User: How does a nanobody grip a surface that mixes oily and aromatic side chains with scattered charges? The site is on a DUF5071 domain-containing protein from Spirochaetota.

Target: MELSKNEYPFYKPILKDLFEWIQDINWPVARYIVPLLIKSGKDVLPIVKEILDSTDDVWKYWTLTCVISEMPPDILKGLEPDLLRIKNNPTTSEIMEELPQIALELLEKI

Starting nanobody: DVQLVESGGGLVQAGGSLGLSCAASGTISNIIIMGWYRQAPGKQREMVATSLIGGSTYYADSAKGRFTISRDNAKNTVYLQMNSLKPEDTAVYYCNYLAVNAGDELDNYWGQGTQVTVSS

Predicted complex (target, then binder):
Amino acid sequence: MELSKNEYPFYKPILKDLFEWIQDINWPVARYIVPLLIKSGKDVLPIVKEILDSTDDVWKYWTLTCVISEMPPDILKGLEPDLLRIKNNPTTSEIMEELPQIALELLEKI
Amino acid sequence: DVQLVESGGGLVQAGGSLGLSCAASGTISNIIIMGWYRQAPGKQREMVATSLIGGSTYYADSAKGRFTISRDNAKNTVYLQMNSLKPEDTAVYYCNYLAVNAGDELDNYWGQGTQVTVSS
């Protein structure tokens, strides 16, 4: 099963494009993309930081709850400053999307 | 079961052009990614170009500006137009589809590869 399913290195250059498909988890394709993102490990971190700095707070919600929540603590640790910002200094829209509580829960896993 | 069939490879002089195509046989749906990879002797397989289901495209730096990926969703076919070819483009080119299999799982389908040889 050399290059069969879940062969990560050949998708690395398009990870950002793949994350765009989970802006709405209800899109039919999103459920197939999420496992690829989880399997990508630490390579998702720069893209996730970019999402967490964006203004698309629903996208932040799905990214944290569907992808990051399934990752091991050593990968979550790479997002600690970003999670602390959301927990301690959220925008009003981030509060409305319940992101501070999600950030707290993820920080407790580190 | 899905089989991918590449065509269009061959020998071409530097500066020349070549068009590759890859068609899927069998019943296939929900193709997420159609892409082209290449492998030169002694090197690892590398992504050359991809086309995502939403129309987004990616090109490796070595291909950008010279290669164009396109897809025909009605025929489940992906194309790679290669212009301004260089000897460094010599490789076996593989098409790859990322699609949902019969078990509702994501799987990769690879073609057998087509040789592209660019003479100096």

Model: It has to cover nonpolar groups such as target Y11, I14 and Y32 without burying target D17 or R31 unpartnered. All structures and binding effects here are computed, not measured. Numbering is sequential along each chain, and mutations are always in the binder.

User: The first trial is V100I/N108Y in CDR3. V100 touches target Y32, while N108 touches target F10 and hydrogen-bonds to Y11. Gain, loss or neutral?

Model: Neutral, by prediction, so the starting design remains the current lead. I100 still meets target Y32, and Y108 lies against target E7 and Y11, perhaps making up for the lost hydrogen bond.

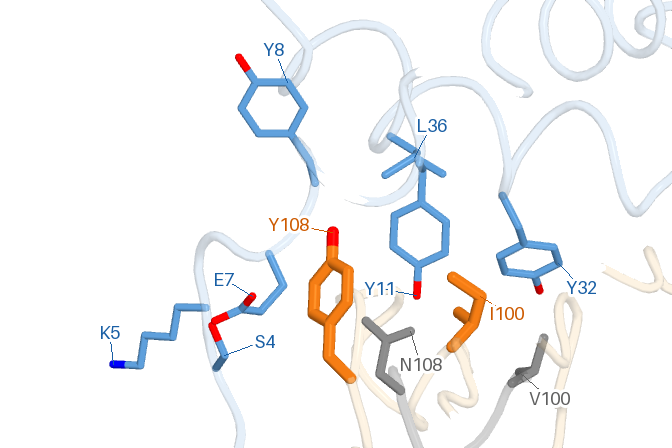
V100I/N108Y near target Y11 and Y32, with old side chains gray, new ones orange and target residues blue. The close-ups each come from a single predicted structure, whose polar contacts are dashed; a bond that most other predictions lack is treated as absent in the text.

User: Would D104G/D107N make the binder better? D104 forms a salt bridge with target R31 and a hydrogen bond with Y32; D107 touches target K5.

Model: Probably not; it looks worse. No reliable pose emerges. Glycine cannot form that salt bridge, a plausible cause, though either mutation could contribute.

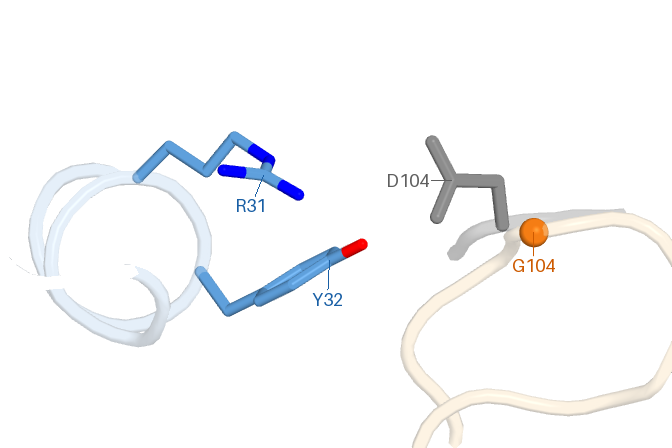
D104G beside target R31 and Y32.

User: What is expected of I33W in CDR1, where the isoleucine rests on target Y11?

Model: Likely improved binding, making this the current lead. W33 keeps target Y11 and reaches I14, L18 and L36. Its broad ring seems to fill a nonpolar space that isoleucine leaves open.

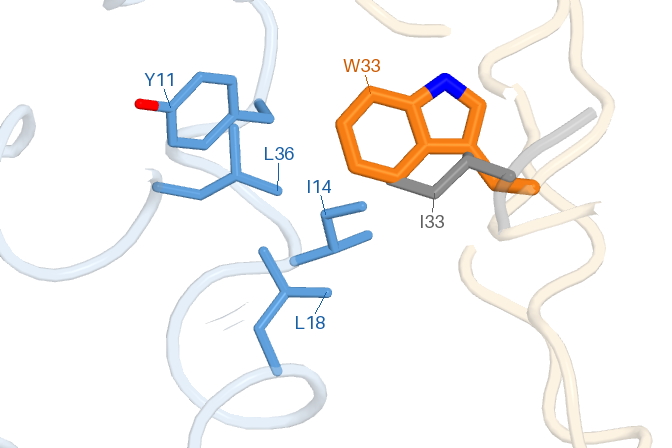
I33W among target Y11, I14, L18 and L36.

User: In CDR2, L52 touches target I14. Does L52I compromise binding?

Model: No, it is predicted to match the current lead, which stays. I52 touches target I14 and D17, and the backbone of binder I53 hydrogen-bonds to target W21, without evident benefit.

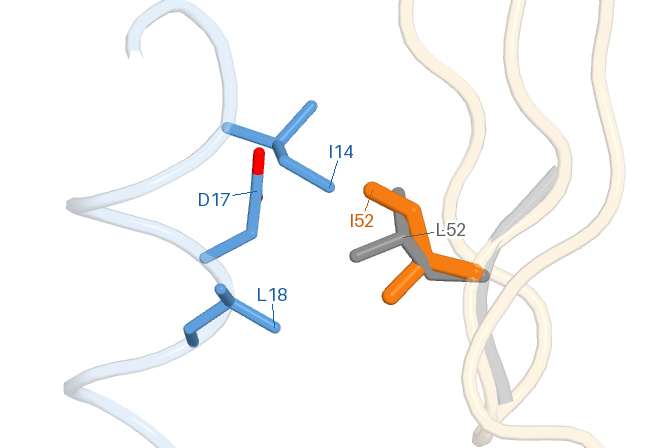
L52I near target I14, D17 and L18.

User: Y58, also in CDR2, lies against target P13 and I14. How would you label Y58N?

Model: A large predicted loss. N58 keeps target I14 and hydrogen-bonds to D17 but leaves P13. An exposed hydrogen bond is probably poor payment for a ring covering proline.

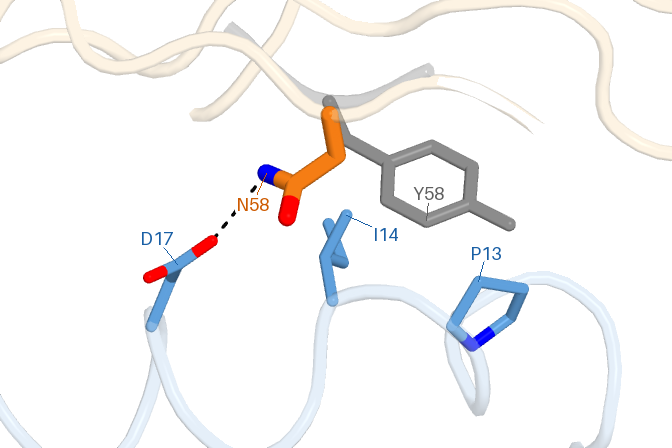
Y58N near target P13, I14 and D17.

User: Would I32K/Y58N help? Binder I32 grazes target V29 and I33, and Y58 covers target P13 and I14.

Model: Probably not; it looks far worse, with no dependable pose. Y58N is already costly alone, so the lysine's share is unclear.

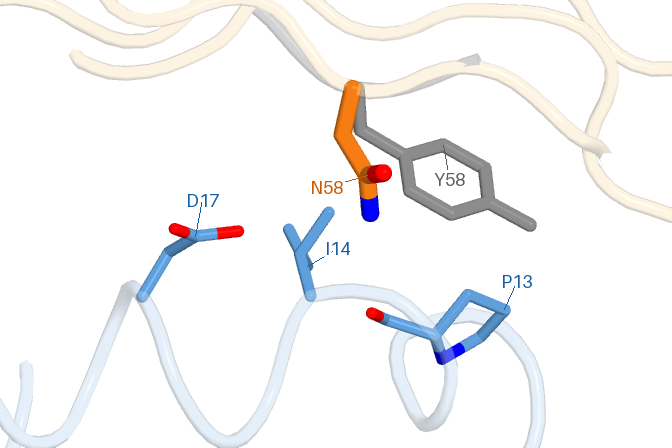
Y58N laid onto the earlier design's pose, near target P13, I14 and D17.

User: What is the outlook for L52I/L98V? L52 contacts target I14, and L98 in CDR3 contacts target L36.

Model: Binding likely improves, and both mutations enter the current lead. The pose shifts: I52 adds target D17, V98 only brushes target Y8, and binder I53 gains the backbone hydrogen bond to target W21. Since L52I alone is neutral, the smaller valine, or the pair together, may let the binder settle differently.

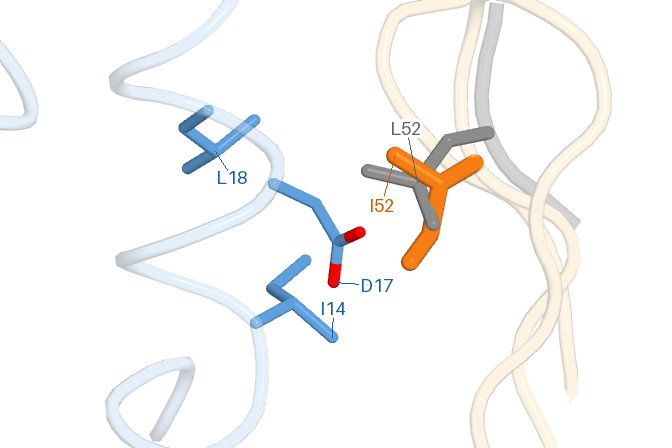
L52I beside target I14, D17 and L18.

User: N101 in CDR3 has no steady contact with the target. Does N101T compromise binding?

Model: Yes, the prediction is weaker binding. T101 makes no steady contact either, so the contacts do not explain it.

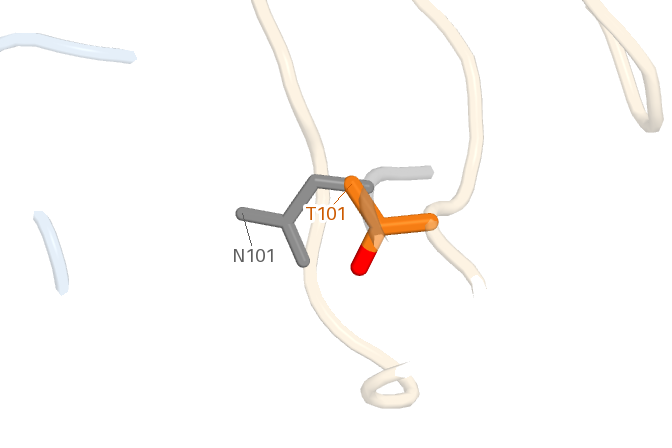
N101T, with no target residue close enough to draw.

User: Is N96H/D104T a gain, a loss or neutral? N96 skims target P9, and D104 holds target R31 and Y32.

Model: A large computed loss. Neither new residue keeps a steady contact, the pose moves, and binder L106 leaves target Y32. Removing the acid may unmoor CDR3, although the bulkier histidine could also matter.

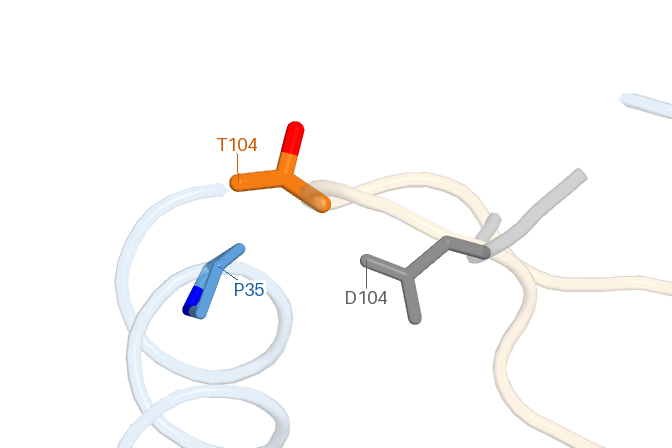
D104T near target P35, with the old binder laid onto the new pose.

User: Neither N30 in CDR1 nor D107 in CDR3 now touches the target steadily. Would N30I/D107M make the binder better?

Model: Probably, yes, and this becomes the current lead. I30 settles against target Y32, while M107 finds no steady partner. Extra nonpolar cover for the tyrosine is a plausible reason, but neither mutation is tested alone.

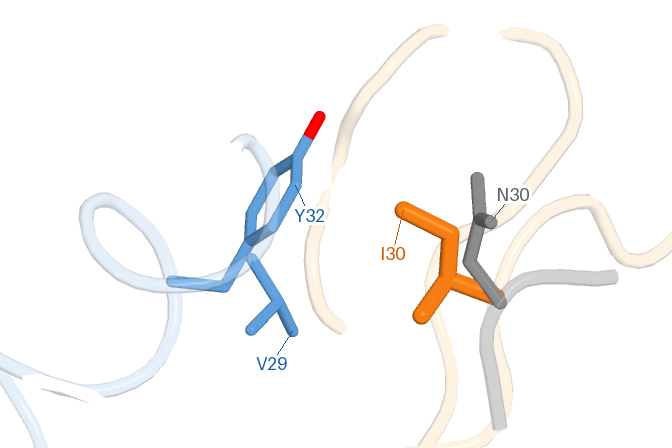
N30I near target V29 and Y32.

User: What should I expect from W33I/I52L? W33 spans target P9, Y11, I14 and L18; I52 meets target I14 and D17.

Model: Binding is likely much impaired. Binder I33 merely grazes target I14, and L52 touches target D17 and L18. The pose shifts, and framework Y37 loses target P9 and its hydrogen bond to the F10 backbone. Given the earlier neutral swap at 52, the missing tryptophan is the stronger suspect.

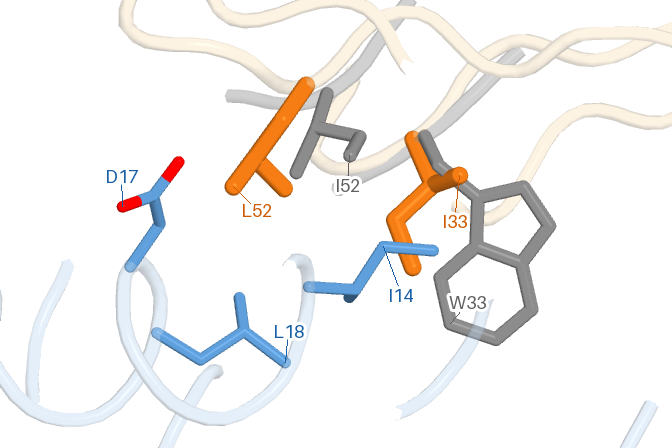
W33I/I52L near target I14, D17 and L18, with the old binder laid onto the new pose.

User: Does W33I/V98L compromise binding? W33 has those same partners, and V98 now sits against target Y8 and P9.

Model: Yes, severely, in the predictions. Binder I33 again just brushes target I14, L98 returns to target L36, and binder Y37 loses the same contacts as the pose shifts. Both trials that remove W33 suggest its bulk helps seat the binder.

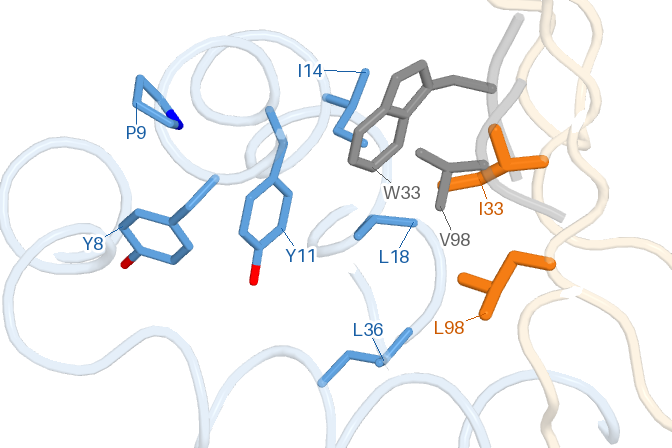
W33I/V98L among target Y8, P9, Y11, I14, L18 and L36.

User: How would you label N96D/L106F? N96 skims target P9. L106, in CDR3, touches target Y8 and L36 and hydrogen-bonds to Y8 through its backbone.

Model: A large predicted loss. D96 has no steady contact, and F106 keeps only target L36. In the altered pose, binder W33 and Y37 both leave target P9. The ring may fit poorly, or the new charge may be unwelcome near the interface.

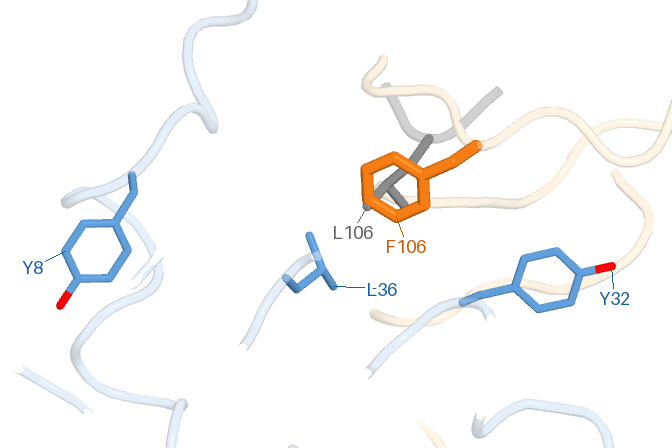
L106F near target Y8, Y32 and L36.

User: Would I32W/E105I be an improvement? Binder I32 rests on target I33, and E105 in CDR3 grazes target E2.

Model: Probably not; it looks much worse, and no pose is trustworthy. Tryptophan might crowd the site, but E105I clouds that reading.

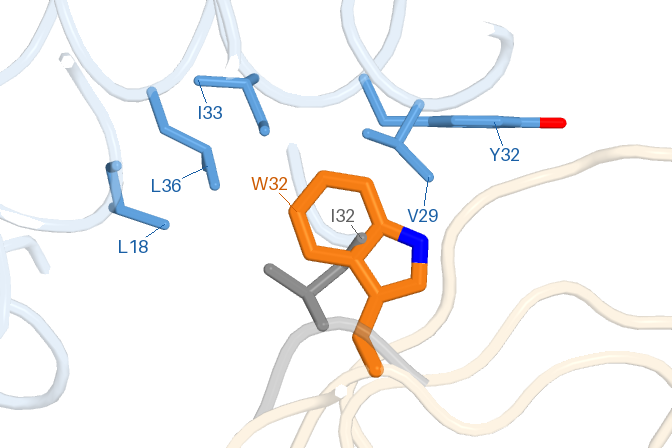
I32W near target L18, V29, Y32, I33 and L36.

User: What is the expected result of I52V/L106M? I52 touches target I14 and D17; L106 holds target Y8 and L36.

Model: Likely far weaker binding. V52 keeps only target I14, while M106 gives up target Y8 and touches M1, Y32 and L36. The pose shifts, and binder Y37 loses its hydrogen bond. Both substitutions tried at 106 lose target Y8, hinting that leucine's shape matters, though neither comes alone.

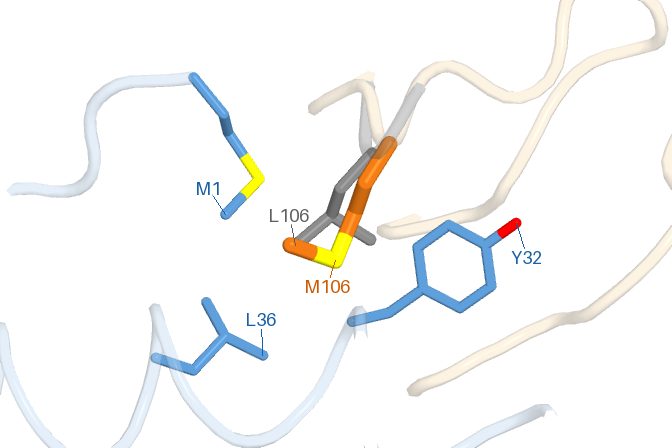
L106M near target M1, Y32 and L36, with the old binder laid onto the new pose.

User: Does I32G compromise binding, given that binder I32 contacts target I33?

Model: Yes, it is predicted to be far worse, with no credible pose. This single mutation shows that the position matters. Lysine and tryptophan also fare badly in their pairs, so a medium-sized nonpolar side chain may be needed, for packing or for the shape of CDR1.

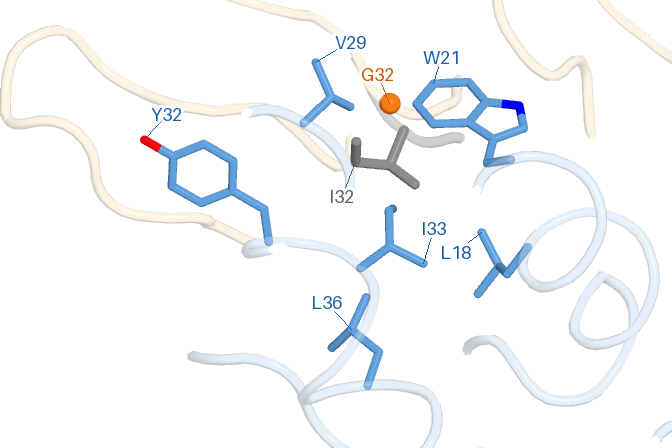
I32G near target L18, W21, V29, Y32, I33 and L36.

User: Gain, loss or neutral for V100I/D104F? Both old residues touch target Y32, and D104 also pairs with target R31.

Model: A modelled loss. I100 stays on target Y32 and the F104 backbone hydrogen-bonds to it, but the salt bridge disappears and binder I30 loses that tyrosine. V100I appeared earlier in a neutral pair, so losing aspartate is the likelier cause.

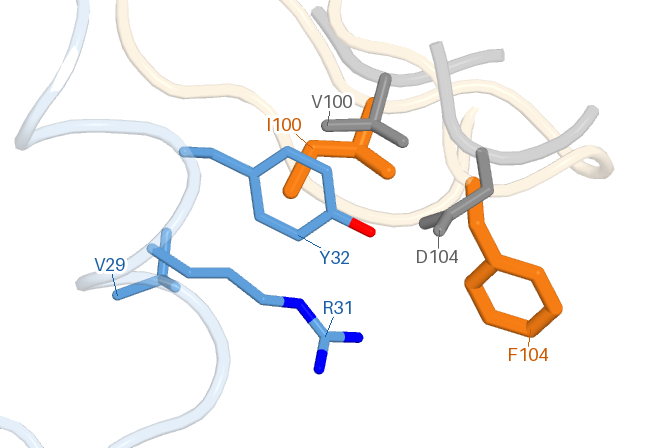
V100I/D104F near target V29, R31 and Y32.

User: Would I52F/M107D make the binder better? I52 meets target I14 and D17, and M107 has no steady partner.

Model: Probably not; it looks far worse. F52 keeps both neighbors and D107 brushes target L3, but the pose shifts, parting binder I30, I32 and W33 from target Y32, I33 and P9, respectively. The larger ring may displace the binder, or the restored charge may contribute.

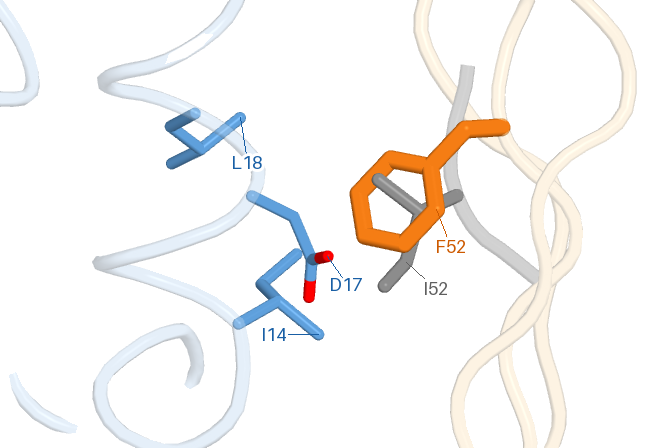
I52F near target I14, D17 and L18.

User: Which design is best overall?

Model: The one carrying N30I/I33W/L52I/L98V/D107M. It is predicted to bind far better than the start, with a confidently modelled interface.

Final nanobody: DVQLVESGGGLVQAGGSLGLSCAASGTISIIIWMGWYRQAPGKQREMVATSIIGGSTYYADSAKGRFTISRDNAKNTVYLQMNSLKPEDTAVYYCNYVAVNAGDELMNYWGQGTQVTVSS

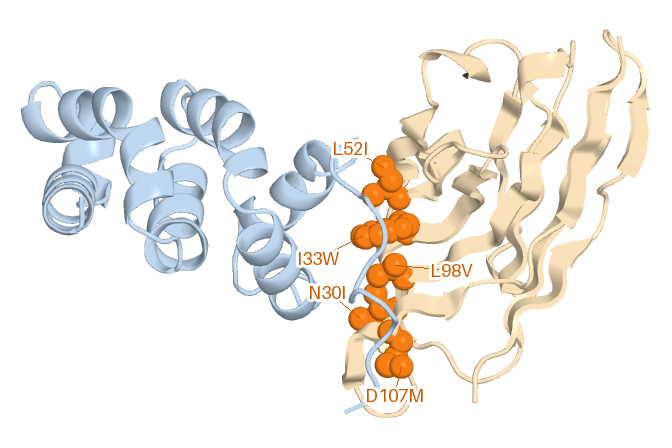
The whole final complex, with the target pale blue, the binder pale orange and side chains that differ from the start as orange spheres.

User: So what does this target want from a binder?

Model: The predictions favor a closely fitted nonpolar core. Single mutations give the clearest support to tryptophan at binder 33 over target Y11, I14 and L18, tyrosine at 58 over target P13, and isoleucine at 32 against target I33.

Paired mutations suggest isoleucine at binder 52 with a small valine at 98, leucine at 106 against target Y8 and L36, and isoleucine at 30 on target Y32, accompanied by methionine at 107. They also favor aspartate at binder 104 to pair with target R31. Framework Y37 and M47 complete the modelled interface along target P9 to I14, though neither is varied.

The predictions argue against shrinking binder 32, 33 or 58, removing the acid at 104, or placing threonine at 101. Less certainly, they discourage aromatic rings at 32, 52 and 106, and histidine or aspartate at 96.